# An antibody Fv at the helix and loops of a DUF6894 domain

An arginine, able both to pair with acids and to donate hydrogen bonds, sits in a loop of the target, a DUF6894 domain-containing protein from Microvirga. Nearby are strand residues and a helix bordered by acidic side chains.

Target sequence: MPRYFFDTHDGTRFTRDDKGKELKDLEAAKAEAKKALPDIVKDEVSDGDRRAFVVIVKDEAVRPILRVTLSLNVETLSQGSTEAAR

Starting Fv: VH: QVQLVQSGAEVKKPGASVKVSCETSGYNFRKYAISWVRQAPGHGLEWMGWILPYFDTTNYAQKLQGRVTMTTDTSTSTAYMELRSLRSDDTAVYYCARGRPFSQPLAYWGQGTLVTVSS VL: DIQMTQSPSSVSASVGDRVTITCRASQGISNYLAWFQHKPGKAPKLLIYAASSLQSGVPSRFSGSGSGTDFTLTISSLQPEDFATYYCQQYYSNPLTFGQGTRLEIK

Predicted starting complex, target first:
Amino acid sequence: MPRYFFDTHDGTRFTRDDKGKELKDLEAAKAEAKKALPDIVKDEVSDGDRRAFVVIVKDEAVRPILRVTLSLNVETLSQGSTEAAR
Amino acid sequence: QVQLVQSGAEVKKPGASVKVSCETSGYNFRKYAISWVRQAPGHGLEWMGWILPYFDTTNYAQKLQGRVTMTTDTSTSTAYMELRSLRSDDTAVYYCARGRPFSQPLAYWGQGTLVTVSS
Amino acid sequence: DIQMTQSPSSVSASVGDRVTITCRASQGISNYLAWFQHKPGKAPKLLIYAASSLQSGVPSRFSGSGSGTDFTLTISSLQPEDFATYYCQQYYSNPLTFGQGTRLEIK
Repeated sequence: MPRYFFDTHDGTRFTRDDKGKELKDLEAAKAEAKKALPDIVKDEVSDGDRRAFVVIVKDEAVRPILRVTLSLNVETLSQGSTEAAR
Repeated sequence: QVQLVQSGAEVKKPGASVKVSCETSGYNFRKYAISWVRQAPGHGLEWMGWILPYFDTTNYAQKLQGRVTMTTDTSTSTAYMELRSLRSDDTAVYYCARGRPFSQPLAYWGQGTLVTVSS
Repeated sequence: DIQMTQSPSSVSASVGDRVTITCRASQGISNYLAWFQHKPGKAPKLLIYAASSLQSGVPSRFSGSGSGTDFTLTISSLQPEDFATYYCQQYYSNPLTFGQGTRLEIK
């Protein structure tokens, strides 16, 4: 089975996967990343109004083949204020 | 309540191996990295490596590459660190510690395991 | 590897004093810095994370500041139980690295 590598970062901190995981195909690697990312970051999303968490899936040639991003963006909506005062 | 409980002290001869266990409780074992940190007598703290069970991934300090293996048993929520080809300068207290995902500050520590390597 | 350099190596201070310990990273680490207290025979204790965030259960006399390469731990009014060795640690990138430690002696 092909081997895939799952690098993670949150915009600044990067963790390289040097071991990897044998998975059936690219669709299995994508499914793994899509399941894992929300699960491991749910305790992290409470820190701030703008967070992005990324898994980069690499193939055996160490080439990036997928980017999976989960992001949070909180906007405070203005109430009746003027847009012209910029 | 997060707890990390380590195996007991060990005395080994040079050239042997040691395997320290770190049994965890009070949290979802798969989601958090476990780091191993040691302190030799008269020295500061030294990070040895970490394992993230979720991706079954490890990262070892370069100094220890080839001599250290970190593993987990998810069914028992236990992390293991094995150090092979022991030398006298491997005498230290060995700690396991857990951090938050991604941010990884080491908030929770095991009690430490003294490993003594002597002839 | 990112080297962490602490200063001073040791400090002697009286109860009630303000104590400041510094830590310098060999390259920028944003705010991914932690401070630990370590007493003989005990596991290290996390005091500060993210450079300035106080860990739950840690007395408010402990504070942290800085970003990038220069960081400071301050104890605003030293207590007898604060006798320990203090370590900074970067968690910006692997390998995670500690400063060499600062021994705080109460006297």

Every structure and every effect on binding described here is computed by prediction, not measured. Numbering is sequential along each chain. Binder residues are marked VH or VL, and unmarked residues belong to the target.

## CDR-H3 and the neighboring loops

The first variant is VH K31R/P101Y/Q104R, in CDR-H1 and CDR-H3. The starting design has no dependable pose, so the old residues have no assignable contacts. Think of these mutations as a large predicted upgrade to binding; they become the running best. VH R31 forms a salt bridge with D39 and hydrogen-bonds to its backbone. VH Y101 packs against T8 and I40, hydrogen-bonds to T8, and reaches E44 through its backbone. These contacts plausibly outweigh the like charges placing VH R31 near K42 and VH R104 near R13.

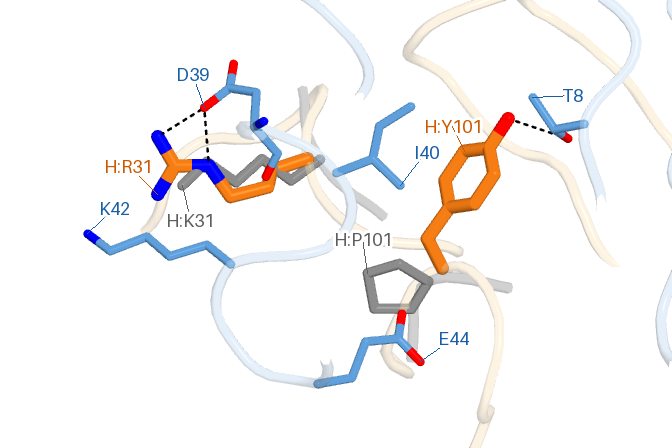
VH K31R/P101Y beside T8, D39, I40, K42 and E44, with old side chains gray, new ones orange and target residues blue. Only one of the repeated predictions is pictured each time, with dashes for its possible hydrogen bonds; only those that persist from model to model count as bonds in the text.

VH Y32F/F102W removes a hydroxyl that hydrogen-bonds to D43 and enlarges a ring nestled among T8, H9, D10, I40, V41, E44 and F53. For this binder, predicted association is strongly disfavored relative to the running best. No reliable pose remains. Tryptophan may overfill the pocket, though the missing hydroxyl could also matter.

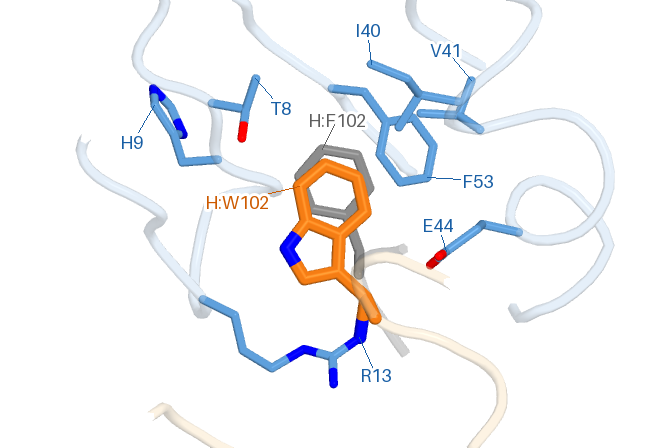
VH F102W near T8, I40, V41 and F53.

VH F55N with VL Y32F changes a CDR-H2 ring lying against F6, T8 and A36, and a CDR-L1 ring against R13. So, this variant versus the running best: it is predicted to bind far more weakly. Its placement becomes uncertain, perhaps because small, polar asparagine covers a largely nonpolar patch poorly.

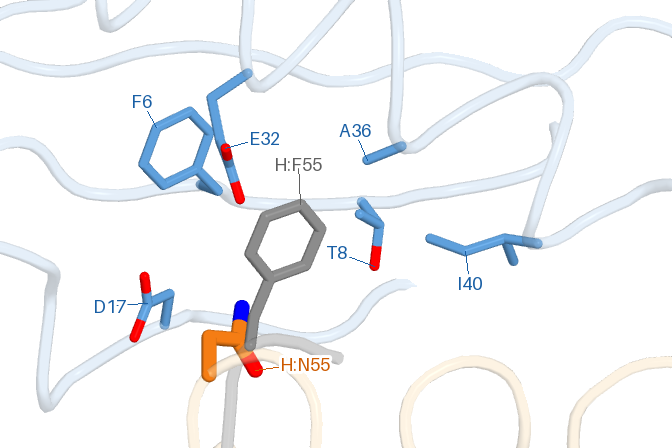
VH F55N overlaid on the earlier pose near F6, T8 and A36.

## The helix face and the pocket beside it

VH Y54R/Y101H replaces the tyrosine resting on A36, D39 and I40, and the one bridging T8 and I40. With these mutations, the binder is expected to bind less strongly. The pose shifts: VH R54 pairs with E32 and lies against K35 and A36, VH H101 meets K42, and VH Y32 loses its bond to D43. The new salt bridge apparently cannot replace two rings around I40.

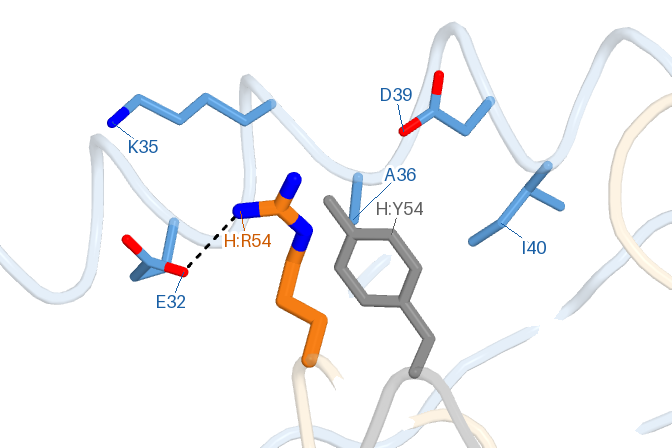
VH Y54R among E32, K35, A36, D39 and I40.

VH R31Y/Y101Q/F102I with VL Y91F alters the D39 salt bridge, both CDR-H3 rings and a residue whose backbone binds R13. Think of this set as a large predicted downgrade. The model finds no convincing arrangement, plausibly because a charge pair and much aromatic surface disappear together.

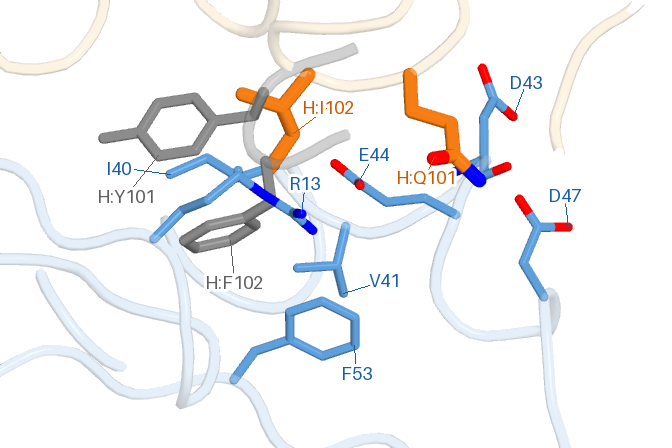
VH F102I/Y101Q overlaid on the earlier pose near I40, V41, E44 and F53.

Next comes VH Y54M/D56Y/R100Y with VL Y91E. Besides the helix contact of VH Y54 and the R13 contact of VL Y91, this touches two salt bridges: VH D56 with K19, and VH R100 with D47. Modelled association is heavily disfavored against the running best. The pose is unresolved, and losing both charge pairs is a likely contributor.

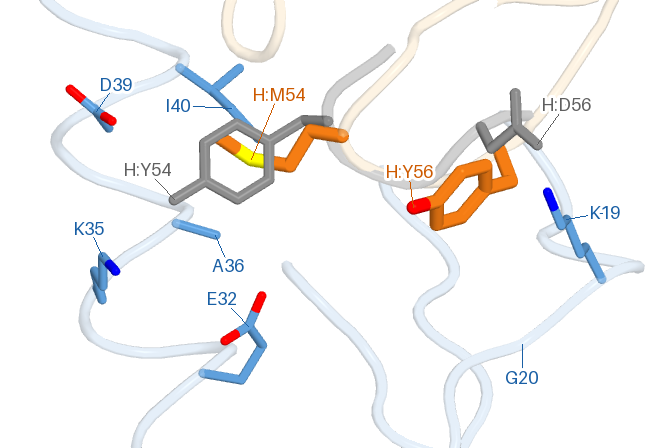
VH Y54M/D56Y overlaid on the earlier pose near K19, A36, D39 and I40.

VH Y101D/F102L changes only the adjacent CDR-H3 rings that share T8 and I40. Set against the running best, the variant is predicted to bind much more weakly. No trustworthy pose emerges. Aspartate would bring negative charge near E44, while leucine may underfill the pocket.

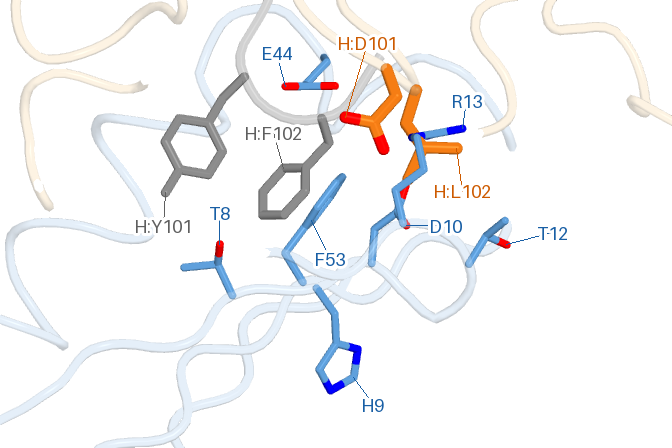
VH F102L/Y101D overlaid on the earlier pose near T8, H9, E44 and F53.

## The acidic rim and its surroundings

VH Y32D with VL Y91G replaces the tyrosines that bond to D43 by side chain and to R13 by backbone. Edited this way, the binder should, by prediction, bind less strongly. VL G91 keeps the backbone bond, which needs no side chain. VH D32 makes no lasting contact, although VH R31 now pairs with D43. Swapping a hydrogen-bond donor for an acid beside D43 is the likelier cost.

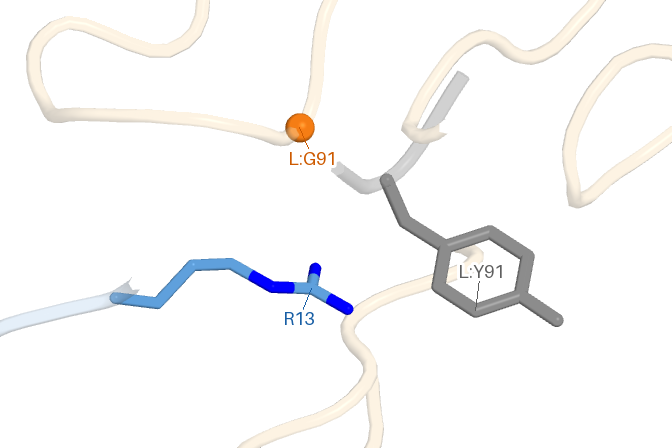
VL Y91G beside R13.

VH Y54E/R100N changes the ring on the helix and an arginine that binds the D43 backbone, lies along E44 and pairs with D47. Think of the pair as a steep downgrade in computed binding. The Fv has no settled placement. Both mutations make it more negative, which probably suits this acidic surface badly.

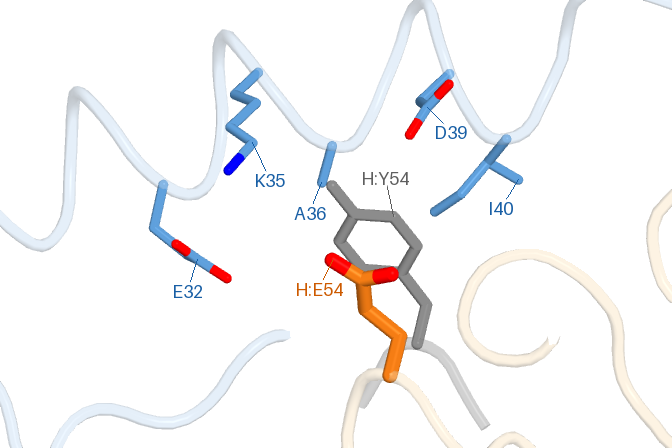
VH Y54E overlaid on the earlier pose near E32, A36, D39 and I40.

VH Y32V/R100K/F102D with VL Y32W alters contacts with D43, D47, the pocket and R13, respectively. Predicted association falls far below that of the running best, and no pose is dependable. Lysine preserves the positive charge, but burying aspartate beside I40, V41 and F53 would probably be costly.

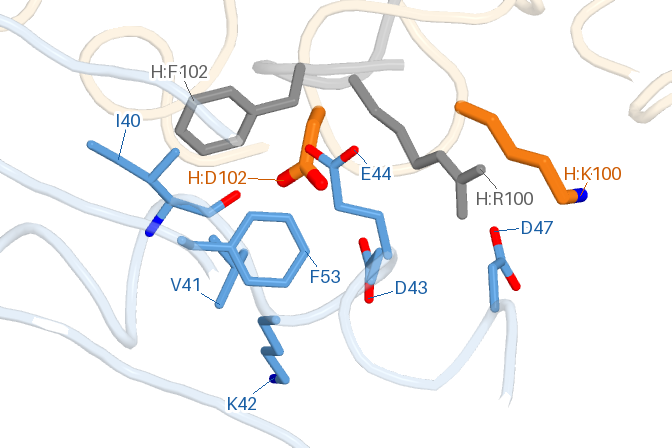
VH F102D/R100K overlaid on the earlier pose near I40, V41, D47 and F53.

VH L52V/F102M/S103N changes a leucine touching T15, the pocket phenylalanine and a serine hydrogen-bonded to E44. So, variant versus running best: the variant is modelled as far weaker. Its pose is again doubtful. Methionine is hydrophobic but lacks a flat, rigid ring, so shape may matter here as well as greasiness.

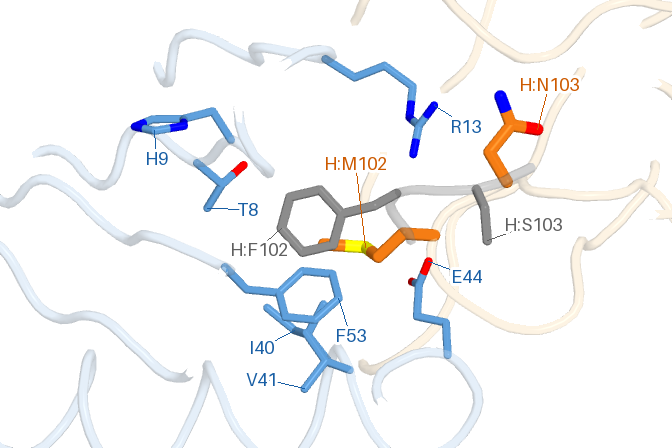
VH F102M/S103N overlaid on the earlier pose near I40, V41, E44 and F53.

## The periphery and the loop around R13

VH F29S with VL P95S changes two residues with no persistent target contact. With both mutations, the binder is predicted to bind more strongly, and it becomes the running best. Neither serine engages the target, but VL N94 gains a hydrogen bond to the F14 backbone. Removing the adjacent proline may let CDR-L3 adjust, though any such effect is indirect.

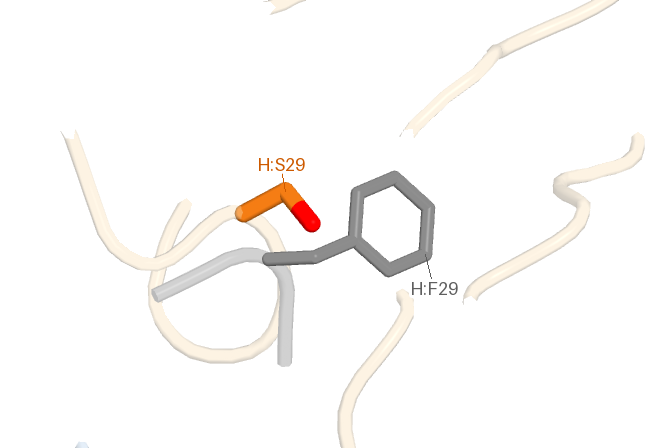
VH F29S, with no target residue close enough to draw.

VH N28S with VL Y92L/N94D changes a noncontacting asparagine, a tyrosine against T12, and the asparagine touching R13 and F14. Think of these as about neutral for predicted binding; the running best stands. VL D94 trades the F14 bond for a salt bridge with R13, and VL L92 only grazes T12 and R13. VH R31 gains contact with I40 and K42, while VH W50 leaves T15 and VL Y32 leaves R13. Gains and losses seem to cancel.

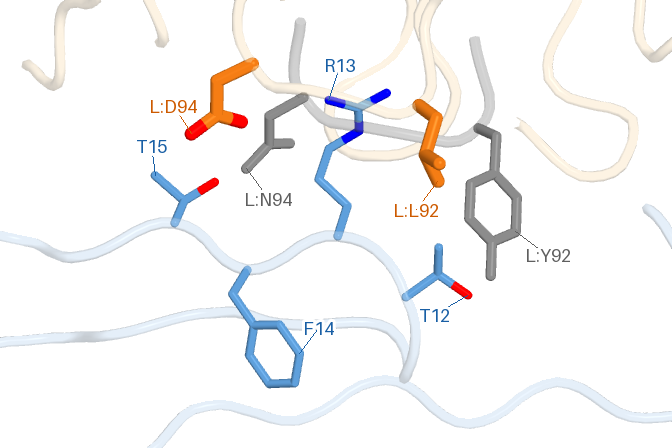
VL N94D/Y92L beside T12, R13, F14 and T15.

VL Y92L/N94D alone replaces the same contacts with T12, R13 and F14. For this binder, predicted association is disfavored relative to the running best. The R13 salt bridge forms again but seemingly fails to repay the lost backbone bond and tyrosine packing. The comparison suggests that VH N28S helps in this background, despite not contacting the target.

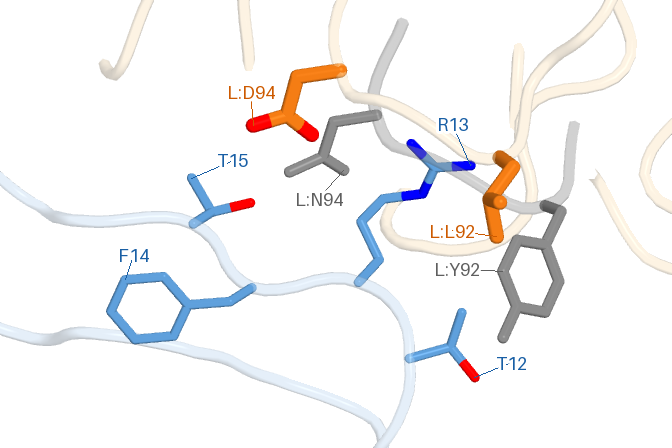
VL N94D/Y92L, without the VH mutation, beside T12, R13, F14 and T15.

VH N28S/A33L with VL Y32Q/Y92L changes two noncontacting CDR-H1 residues and the tyrosines against R13 and T12. Compared with the running best, this variant is predicted to bind tighter, and it takes over. VL Q32 hydrogen-bonds to R13, VL L92 only brushes the loop, and VL N94 is retained. VH S28 and VH L33 stay off the target, yet VH R31 again gains I40 and K42. The new bond and a better seated CDR-H1 may both contribute.

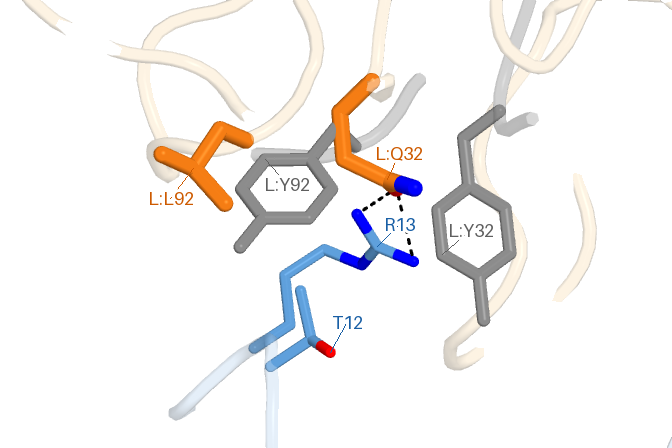
VL Y92L/Y32Q beside T12 and R13.

## CDR-H2 between loop and helix

VH L52F/Y54L/T57V/S103K changes two residues touching T15, the tyrosine now hydrogen-bonded to D39, and the serine whose backbone binds E44. So edited, the binder is expected to bind much less strongly. VH F52 meets I40 instead of T15, VH V57 keeps only D17, and VH L54 loses D39. VH K103 pairs with D47 but approaches R51, while VH R100 loses its own D47 bridge. The lysine probably just displaces an existing partner as CDR-H2 gives up contacts.

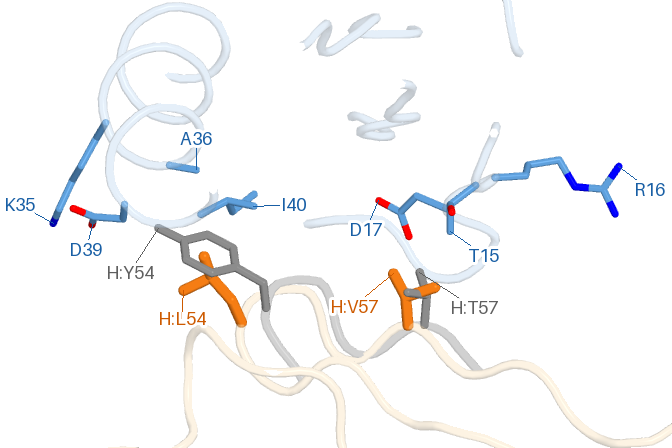
VH Y54L/T57V near T15, D17, A36, D39 and I40.

## What the site asks of a binder

The best design overall carries VH N28S/F29S/K31R/A33L/P101Y/Q104R and VL Y32Q/Y92L/P95S. It has a confidently modelled interface and far better predicted binding than the start.

Final Fv: VH: QVQLVQSGAEVKKPGASVKVSCETSGYSSRRYLISWVRQAPGHGLEWMGWILPYFDTTNYAQKLQGRVTMTTDTSTSTAYMELRSLRSDDTAVYYCARGRYFSRPLAYWGQGTLVTVSS VL: DIQMTQSPSSVSASVGDRVTITCRASQGISNQLAWFQHKPGKAPKLLIYAASSLQSGVPSRFSGSGSGTDFTLTISSLQPEDFATYYCQQYLSNSLTFGQGTRLEIK

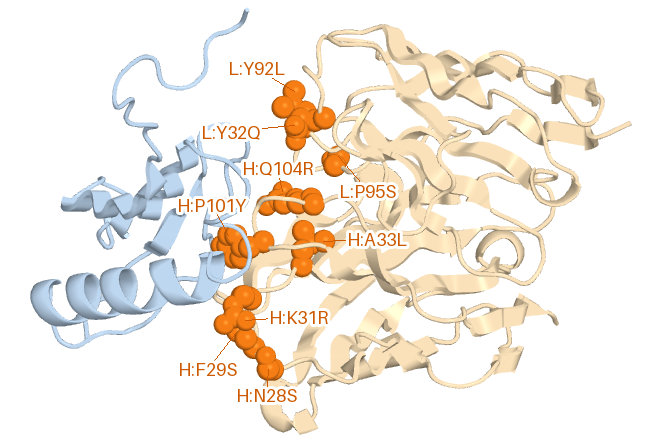
The final complex, with target pale blue, binder pale orange and mutated side chains as orange spheres.

The predictions favor an aromatic center: VH F102 in the pocket lined by I40, V41 and F53, VH Y101 across T8 and I40, VH Y54 on the helix, and VH F55 against F6. Around it they favor complementary charges, with VH R31 at D39, VH R100 at D47 and VH D56 at K19, plus the VH Y32 hydroxyl at D43. On the loop, they favor neutral hydrogen bonds, from VL Q32 and the VL Y91 backbone to R13, and from VL N94 to F14.

They disfavor replacing the central rings, adding acids near the acidic rim, and gaining salt bridges at the expense of established contacts. Because every variant combines mutations, these preferences for single positions remain inferences.